Side-chain preferences of a nanobody modelled against a Pseudoalteromonas DUF4879 protein

A tryptophan on a strand of the target, a DUF4879 domain-containing protein from Pseudoalteromonas, was the most distinctive residue of the site examined here. The site also included other hydrophobic strand residues, several arginines and two largely polar loops.

The target sequence was: MVRSQQGGDQTILAGDFSTGSTNHGGSYLFVYAWQVGYGNPNNATMNGLSKSAALREARCGSNLHRCQAGETVTGWLYGWDFTGQSAGQVKASANSVASPFGYWSDSLYIN

The starting nanobody (VHH) sequence was: DVQLQASGGGSVQAGGSLRLSCVASQNLFDFLSTGWYRQVPGSQRERVALIFDDRTNYAGSVEGRFTISRDNAKNSIYLQMNNLKPEDSAVYYCRALDPPTYWGQGTQVTVSS

Co-folded model of the target and the binder:
Amino acid sequence: MVRSQQGGDQTILAGDFSTGSTNHGGSYLFVYAWQVGYGNPNNATMNGLSKSAALREARCGSNLHRCQAGETVTGWLYGWDFTGQSAGQVKASANSVASPFGYWSDSLYIN
Amino acid sequence: DVQLQASGGGSVQAGGSLRLSCVASQNLFDFLSTGWYRQVPGSQRERVALIFDDRTNYAGSVEGRFTISRDNAKNSIYLQMNNLKPEDSAVYYCRALDPPTYWGQGTQVTVSS
């Protein structure tokens, strides 16, 4: 998901490589990713800028909703703050910390 | 399942005001954002206002006239609509983003010239 003052909240579907006709920018720009399973986020990059995750939140259930008390964690929500950036490629990744151990990455062009 | 119940729609003259309410079945902090969208027949739903964390977001066409607010104790969001114009006539939907996205049933707003 991409969130900005100009574009509002835009859900990014699997297979999407850009924000399409929606422009993002203004007084804030945030990028979110959901990871199924257990992991830790790496720095994300946009326009040569590297940022650590500003948000790492446990998620529960098959839809990765916010956990209620006593629920078993099934994934994570990561967020990166790219406020001040305009159009460009964002790249994000994380490592799995449970079996099977691995690495995932994704990229998105933000208009 | 998340339930969203919107209310407060009606008919007003241009320049008038309305206040929309939306009650959620769970805590509003459980959502990444909550807000209002509107739709006229034959068009897609368009963003009106969002609220998330301590921030608000408005479509340019309503900024300065509409105010979104939140009451977490009542699991409710509100839309204060002032200086209404005929082009504000639409069905207004409350929305909550988790994932997935949840929609209320909508409430009709009609502004006469």

Nothing was measured: the structures were computed, and every statement about binding was inferred from them. Residues were numbered sequentially along each chain, without an antibody numbering scheme. Each candidate was made from the best design so far and compared with it, and its substitutions were carried forward only if it fared better.

In the starting binder, D to S at position 98 was predicted to reduce binding. This CDR3 aspartate had formed a salt bridge with target R59 and rested against target H65. The serine variant could not be placed confidently on the target, plausibly because a short, neutral hydroxyl was a poor replacement for a carboxylate paired with arginine.

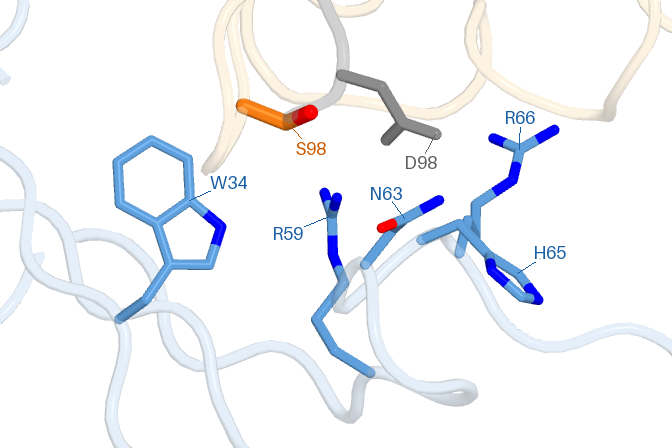
D to S at position 98, with the old side chain in gray, the new one in orange and target W34, R59, N63, H65 and R66 in blue. These views use one predicted model apiece and draw its polar contacts as dashes; some don't hold up in repeat predictions, and the text doesn't count them.

With S to D at position 33, the binder's modelled hold on the target was weaker. S33, in CDR1, had made a hydrogen bond to target D9. No reliable pose emerged for the variant, but aspartate would have set one carboxylate beside another, probably turning an attraction into a repulsion.

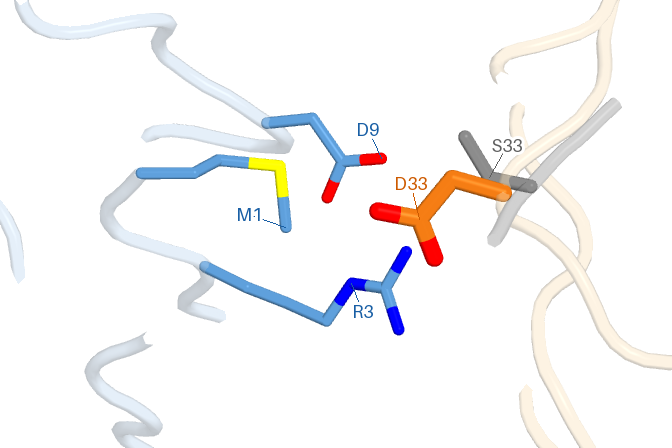
S to D at position 33, overlaid on the earlier pose, with target M1, R3 and D9.

The predicted effect of F to L at position 52 was weaker binding. The CDR2 phenylalanine had lain against target R3 and Y28, both good partners for an aromatic ring. Leucine left the binder's placement uncertain, which suggested that hydrophobicity alone could not replace the ring's broad, flat face.

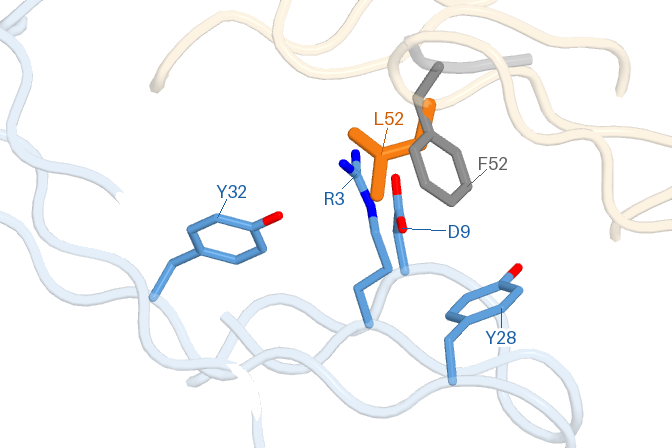
F to L at position 52, overlaid on the earlier pose, with target R3, D9, Y28 and Y32.

Engineering F to D at position 52 gave the target what was predicted to be a looser partner. Aspartate might in principle have paired with target R3, yet no well-defined complex was obtained. As with leucine, the likely cost was the loss of aromatic packing against that arginine and target Y28.

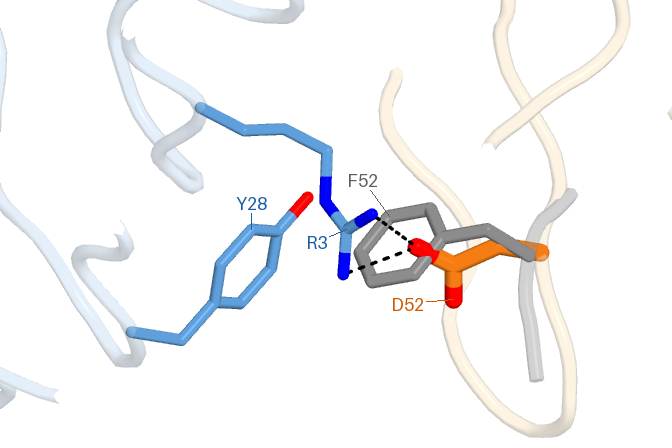
F to D at position 52, with target R3 and Y28.

The next candidate combined D to N at position 30 with R to N at position 55, and its computed affinity was raised. In CDR1, residue 30 only grazed target R66 before and after. In CDR2, R55 had leaned on target Y28, whereas N55 had no persistent partner. These contacts did not explain the gain, and neither substitution could be credited alone. Both were carried forward.

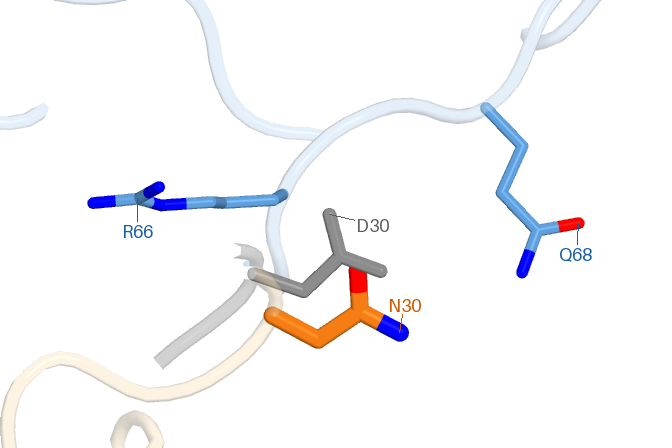
D to N at position 30, with target R66 and Q68.

For L to D at position 50, predicted affinity fell sharply. The CDR2 leucine had covered target G8 and D9, in the loop near the target's N terminus. The variant had no dependable pose, perhaps because a carboxylate there would have had to shed water while approaching another negative charge.

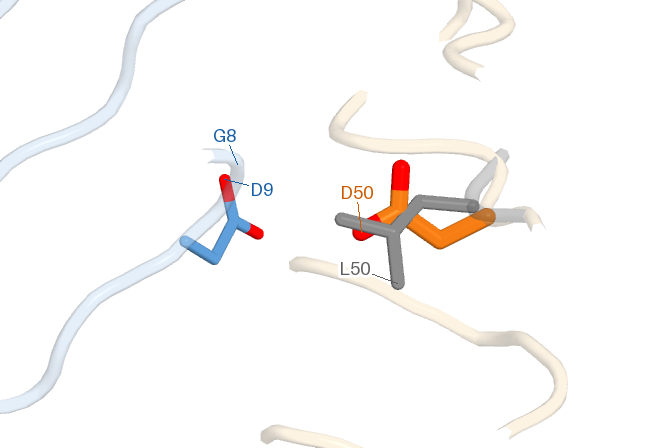
L to D at position 50, overlaid on the earlier pose, with target G8 and D9.

In this binder, L to F at position 32 greatly reduced predicted binding. L32, in CDR1, had packed against target W34 while its backbone hydrogen-bonded to target R3. With phenylalanine the complex was poorly defined. The larger, more rigid ring may not have fitted beside the tryptophan without displacing that backbone.

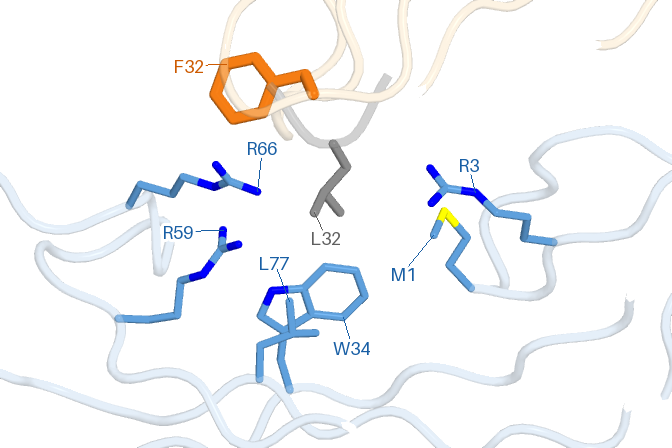
L to F at position 32, overlaid on the earlier pose, with target residues including R3, W34 and L77.

In the variant with N to M at position 57, the computed hold on the target was much weaker. This CDR2 asparagine had hydrogen-bonded to target Y28 and to the backbone of target Q5. Methionine, being longer and lacking an amide, presumably could not reproduce those bonds, and no convincing arrangement was found for it.

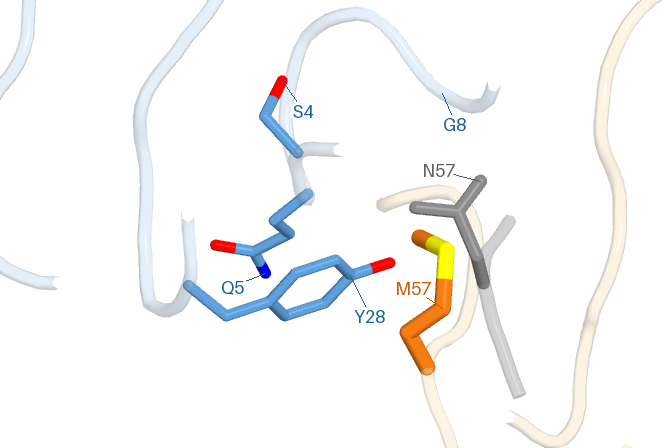
N to M at position 57, with target S4, Q5, G8 and Y28.

The expected effect of F to D at position 29 together with L to G at position 97 was far weaker binding. F29, in CDR1, had bonded to target R66 through its backbone, and L97, in CDR3, had packed against target M1 and D9. The candidate lost both hydrophobic side chains and had no settled pose, and either change could have been responsible.

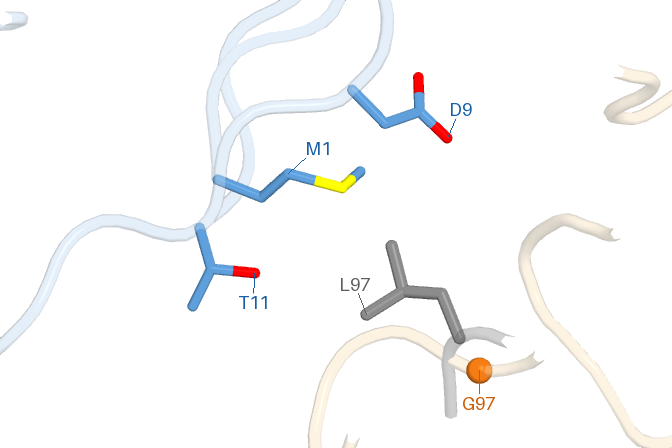
L to G at position 97, overlaid on the earlier pose, with target M1, D9 and T11.

Introducing D to E at position 98 made the binder a much looser partner in the predictions. Glutamate kept the charge that had paired with target R59, yet the binder could no longer be positioned reliably. Together with the serine result, this suggested that the salt bridge depended on reach as well as charge.

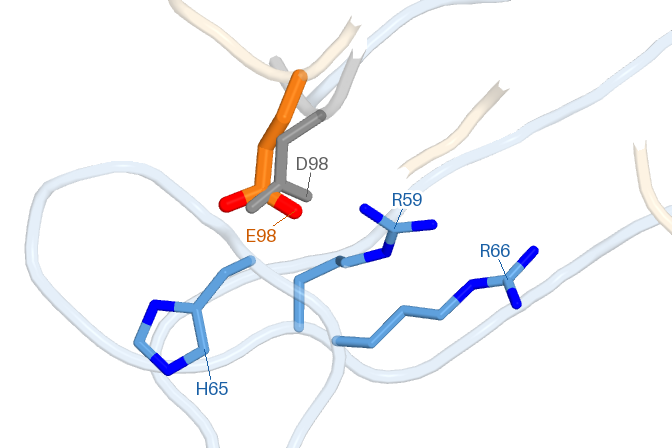
D to E at position 98, with target R59, H65 and R66.

Another candidate carried L to M at position 97, and its computed affinity was greatly lowered. Leucine had sat against target M1 and D9, whereas methionine yielded no trustworthy pose. Since the two are similar in size and both hydrophobic, leucine's branched, less flexible shape may have been what mattered.

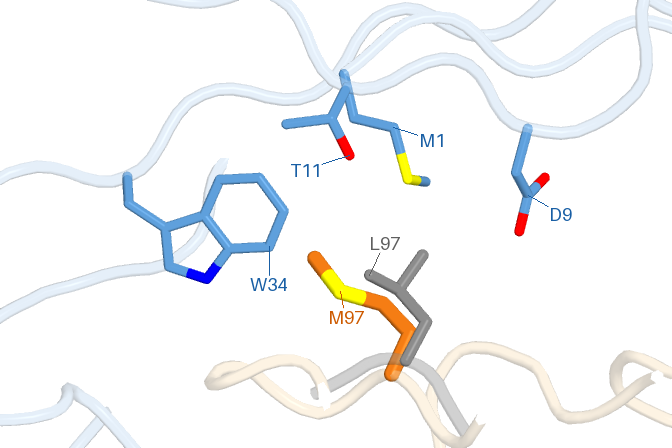
L to M at position 97, with target M1, D9, T11 and W34.

For P to R at position 99, predicted affinity rose. Proline at this CDR3 position had packed against target W34 and L64, and arginine kept the same partners. Its long aliphatic stem and flat guanidinium group may have covered them more effectively, although the contacts alone did not establish why it was favored. The substitution was retained.

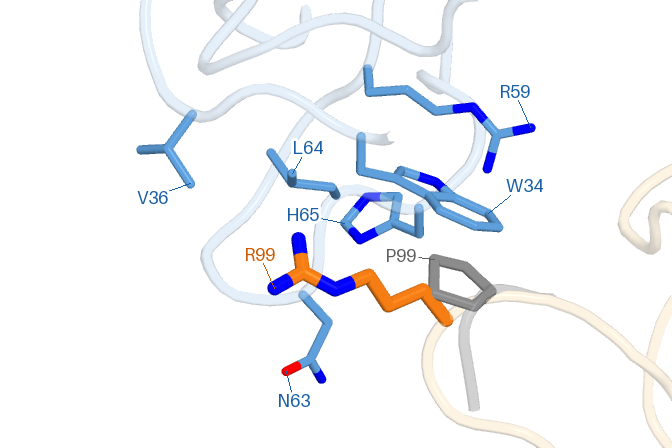
P to R at position 99, with target residues including W34, V36 and L64.

In the updated binder, R to S at position 99 was predicted to reduce binding severely. Arginine had lain along target W34 and L64, and with serine the pose became uncertain. A small polar side chain probably lacked the packing surface that both proline and arginine had offered this patch.

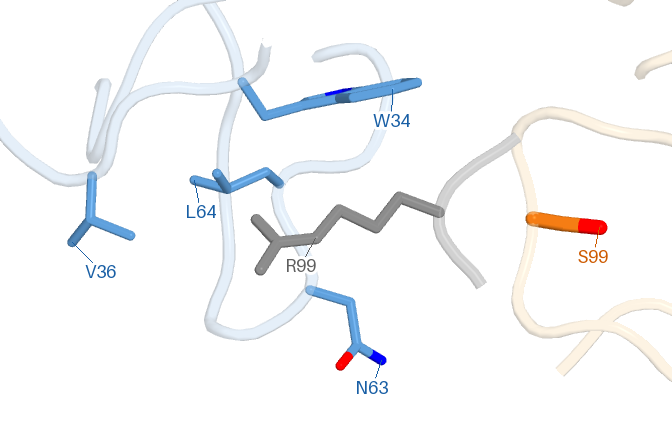
R to S at position 99, overlaid on the earlier pose, with target W34, V36, N63 and L64.

With D to W at position 98 and R to W at position 99, the modelled hold was much weaker. The pair removed the acidic partner of target R59 and replaced the side chain lying on target W34 and L64, and no clear binding mode remained. Adjacent indoles may also have crowded CDR3, but their separate effects were unresolved.

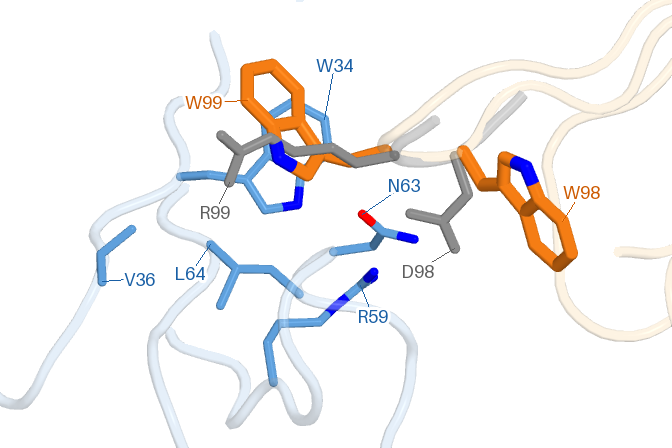
D to W at position 98 and R to W at position 99, overlaid on the earlier pose, with target residues including W34, R59 and L64.

The predicted effect of D to W at position 98 alone was also far weaker binding. Tryptophan could not form the salt bridge to target R59, and the pose was again undetermined. This substitution was thus sufficient for a large loss, leaving open whether tryptophan could be tolerated at position 99.

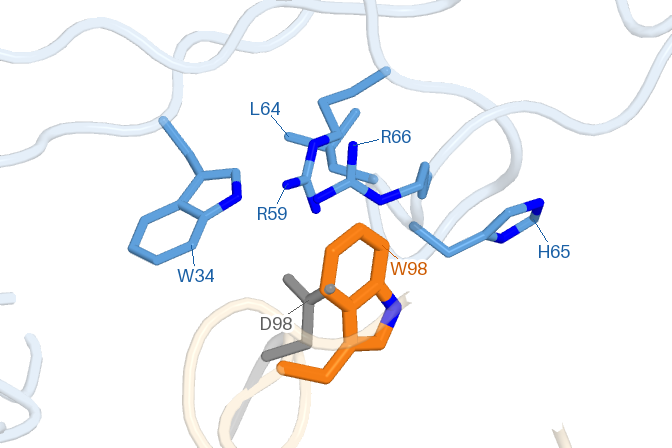
D to W at position 98, overlaid on the earlier pose, with target residues including R59, H65 and R66.

When N to D at position 57 and L to A at position 97 were introduced together, the binder was predicted to be a far looser partner. Binder D57 kept the hydrogen bond to target Y28 and packed against it, but lost the bond to the backbone of target Q5, possibly because a carboxylate cannot act as a donor. Binder A97 no longer reached target M1 and only brushed target D9.

Elsewhere, binder L32 gained contact with target M1 and Y32, framework R47 of the binder bonded to the backbone of target Q5, and binder L50 lost contact with target D9. The new contacts apparently did not compensate, although the loss could not be apportioned between the substitutions.

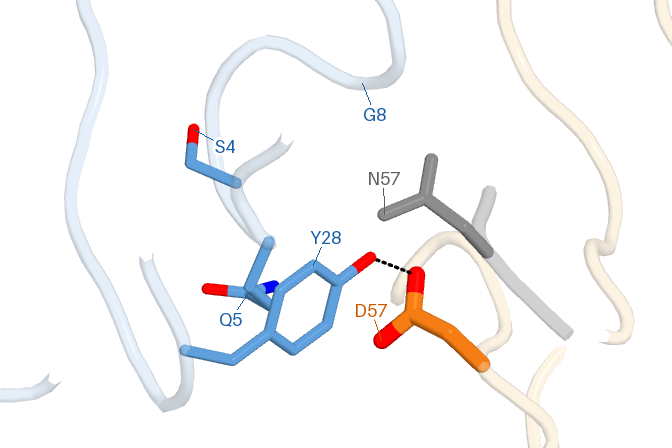
N to D at position 57, with target S4, Q5, G8 and Y28.

A further candidate paired N to H at position 57 with L to D at position 97, and its computed affinity was steeply lowered. No credible pose was available to interpret. Histidine may have distorted the hydrogen bonds to target Q5 and Y28, while aspartate would have brought a negative charge to where leucine had met target M1 and D9.

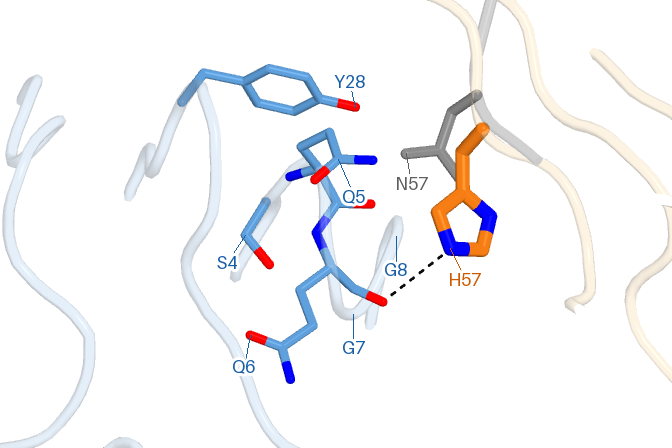
N to H at position 57, with target residues including Q5, G8 and Y28.

For P to R at position 100, predicted affinity rose relative to the best design so far. The CDR3 proline had rested on target N63, which arginine only skimmed, while binder L32 gained packing against target M1. Direct contacts at position 100 did not account for the improvement, though removing proline may have let the loop settle differently. The substitution was kept.

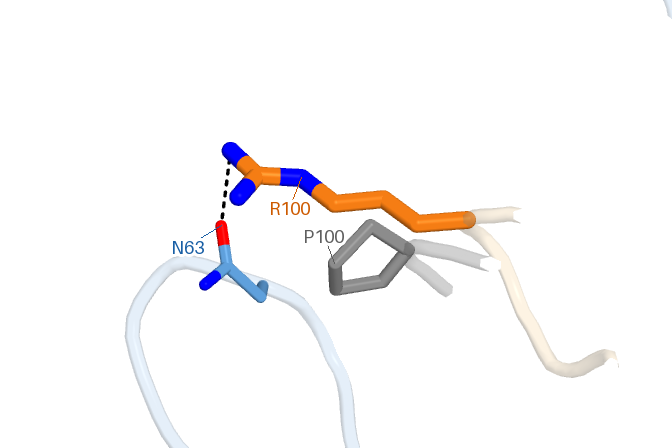
P to R at position 100, with target N63.

In this binder, L to G at position 97 with R to P at position 100 greatly reduced predicted binding. Glycine removed the side chain that had met target M1 and D9, and the complex could not be modelled confidently. Proline merely restored the residue of the previous best design, which had adopted a defined pose, so the loss of that pose pointed to glycine.

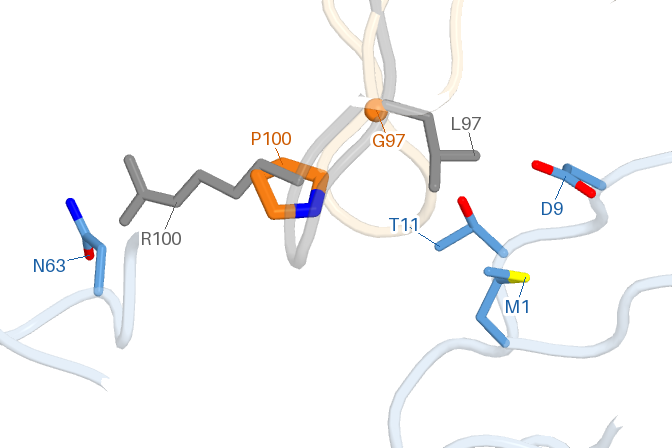
L to G at position 97 and R to P at position 100, overlaid on the earlier pose, with target M1, D9, T11 and N63.

The best design overall had the sequence: DVQLQASGGGSVQAGGSLRLSCVASQNLFNFLSTGWYRQVPGSQRERVALIFDDNTNYAGSVEGRFTISRDNAKNSIYLQMNNLKPEDSAVYYCRALDRRTYWGQGTQVTVSS

It carried D to N at position 30, R to N at position 55, and P to R at positions 99 and 100. It was predicted to bind far better than the starting nanobody, and its interface was modelled with confidence.

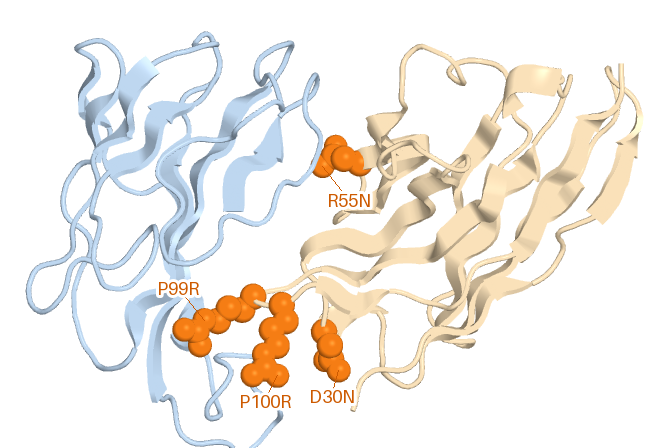
The whole final complex, with the target in pale blue, the binder in pale orange and the side chains that differ from the start as orange spheres.

Overall, the predictions favored a binder that matched this target closely in shape as well as chemistry. In CDR3, they favored aspartate at position 98 opposite target R59, leucine at 97 against target M1 and D9, and arginine at 99 over target W34 and L64. In CDR1, they preferred leucine at 32 against target M1, W34 and L77, and a small hydrogen-bond donor, serine, at 33 facing target D9. In CDR2, they preferred leucine at 50 over target G8 and D9, an aromatic ring at 52 against target R3 and Y28, and asparagine at 57 linking target Q5 and Y28. Further hydrogen bonds, never tested individually, joined the backbone of binder F29 to target R66, binder R47 to the target backbone at Q6 and G7, binder R95 to the target backbone at D9, and binder T101 to target T11.

The predictions disfavored acidic side chains near target D9, extra bulk at binder position 32, a small polar residue at 99, and even conservative replacements at 97 and 98. Apart from arginine at 99, the changes they favored lay where the final binder touched the target lightly or had no steady contact: arginine at 100, and the asparagines at 30 and 55 taken as a pair.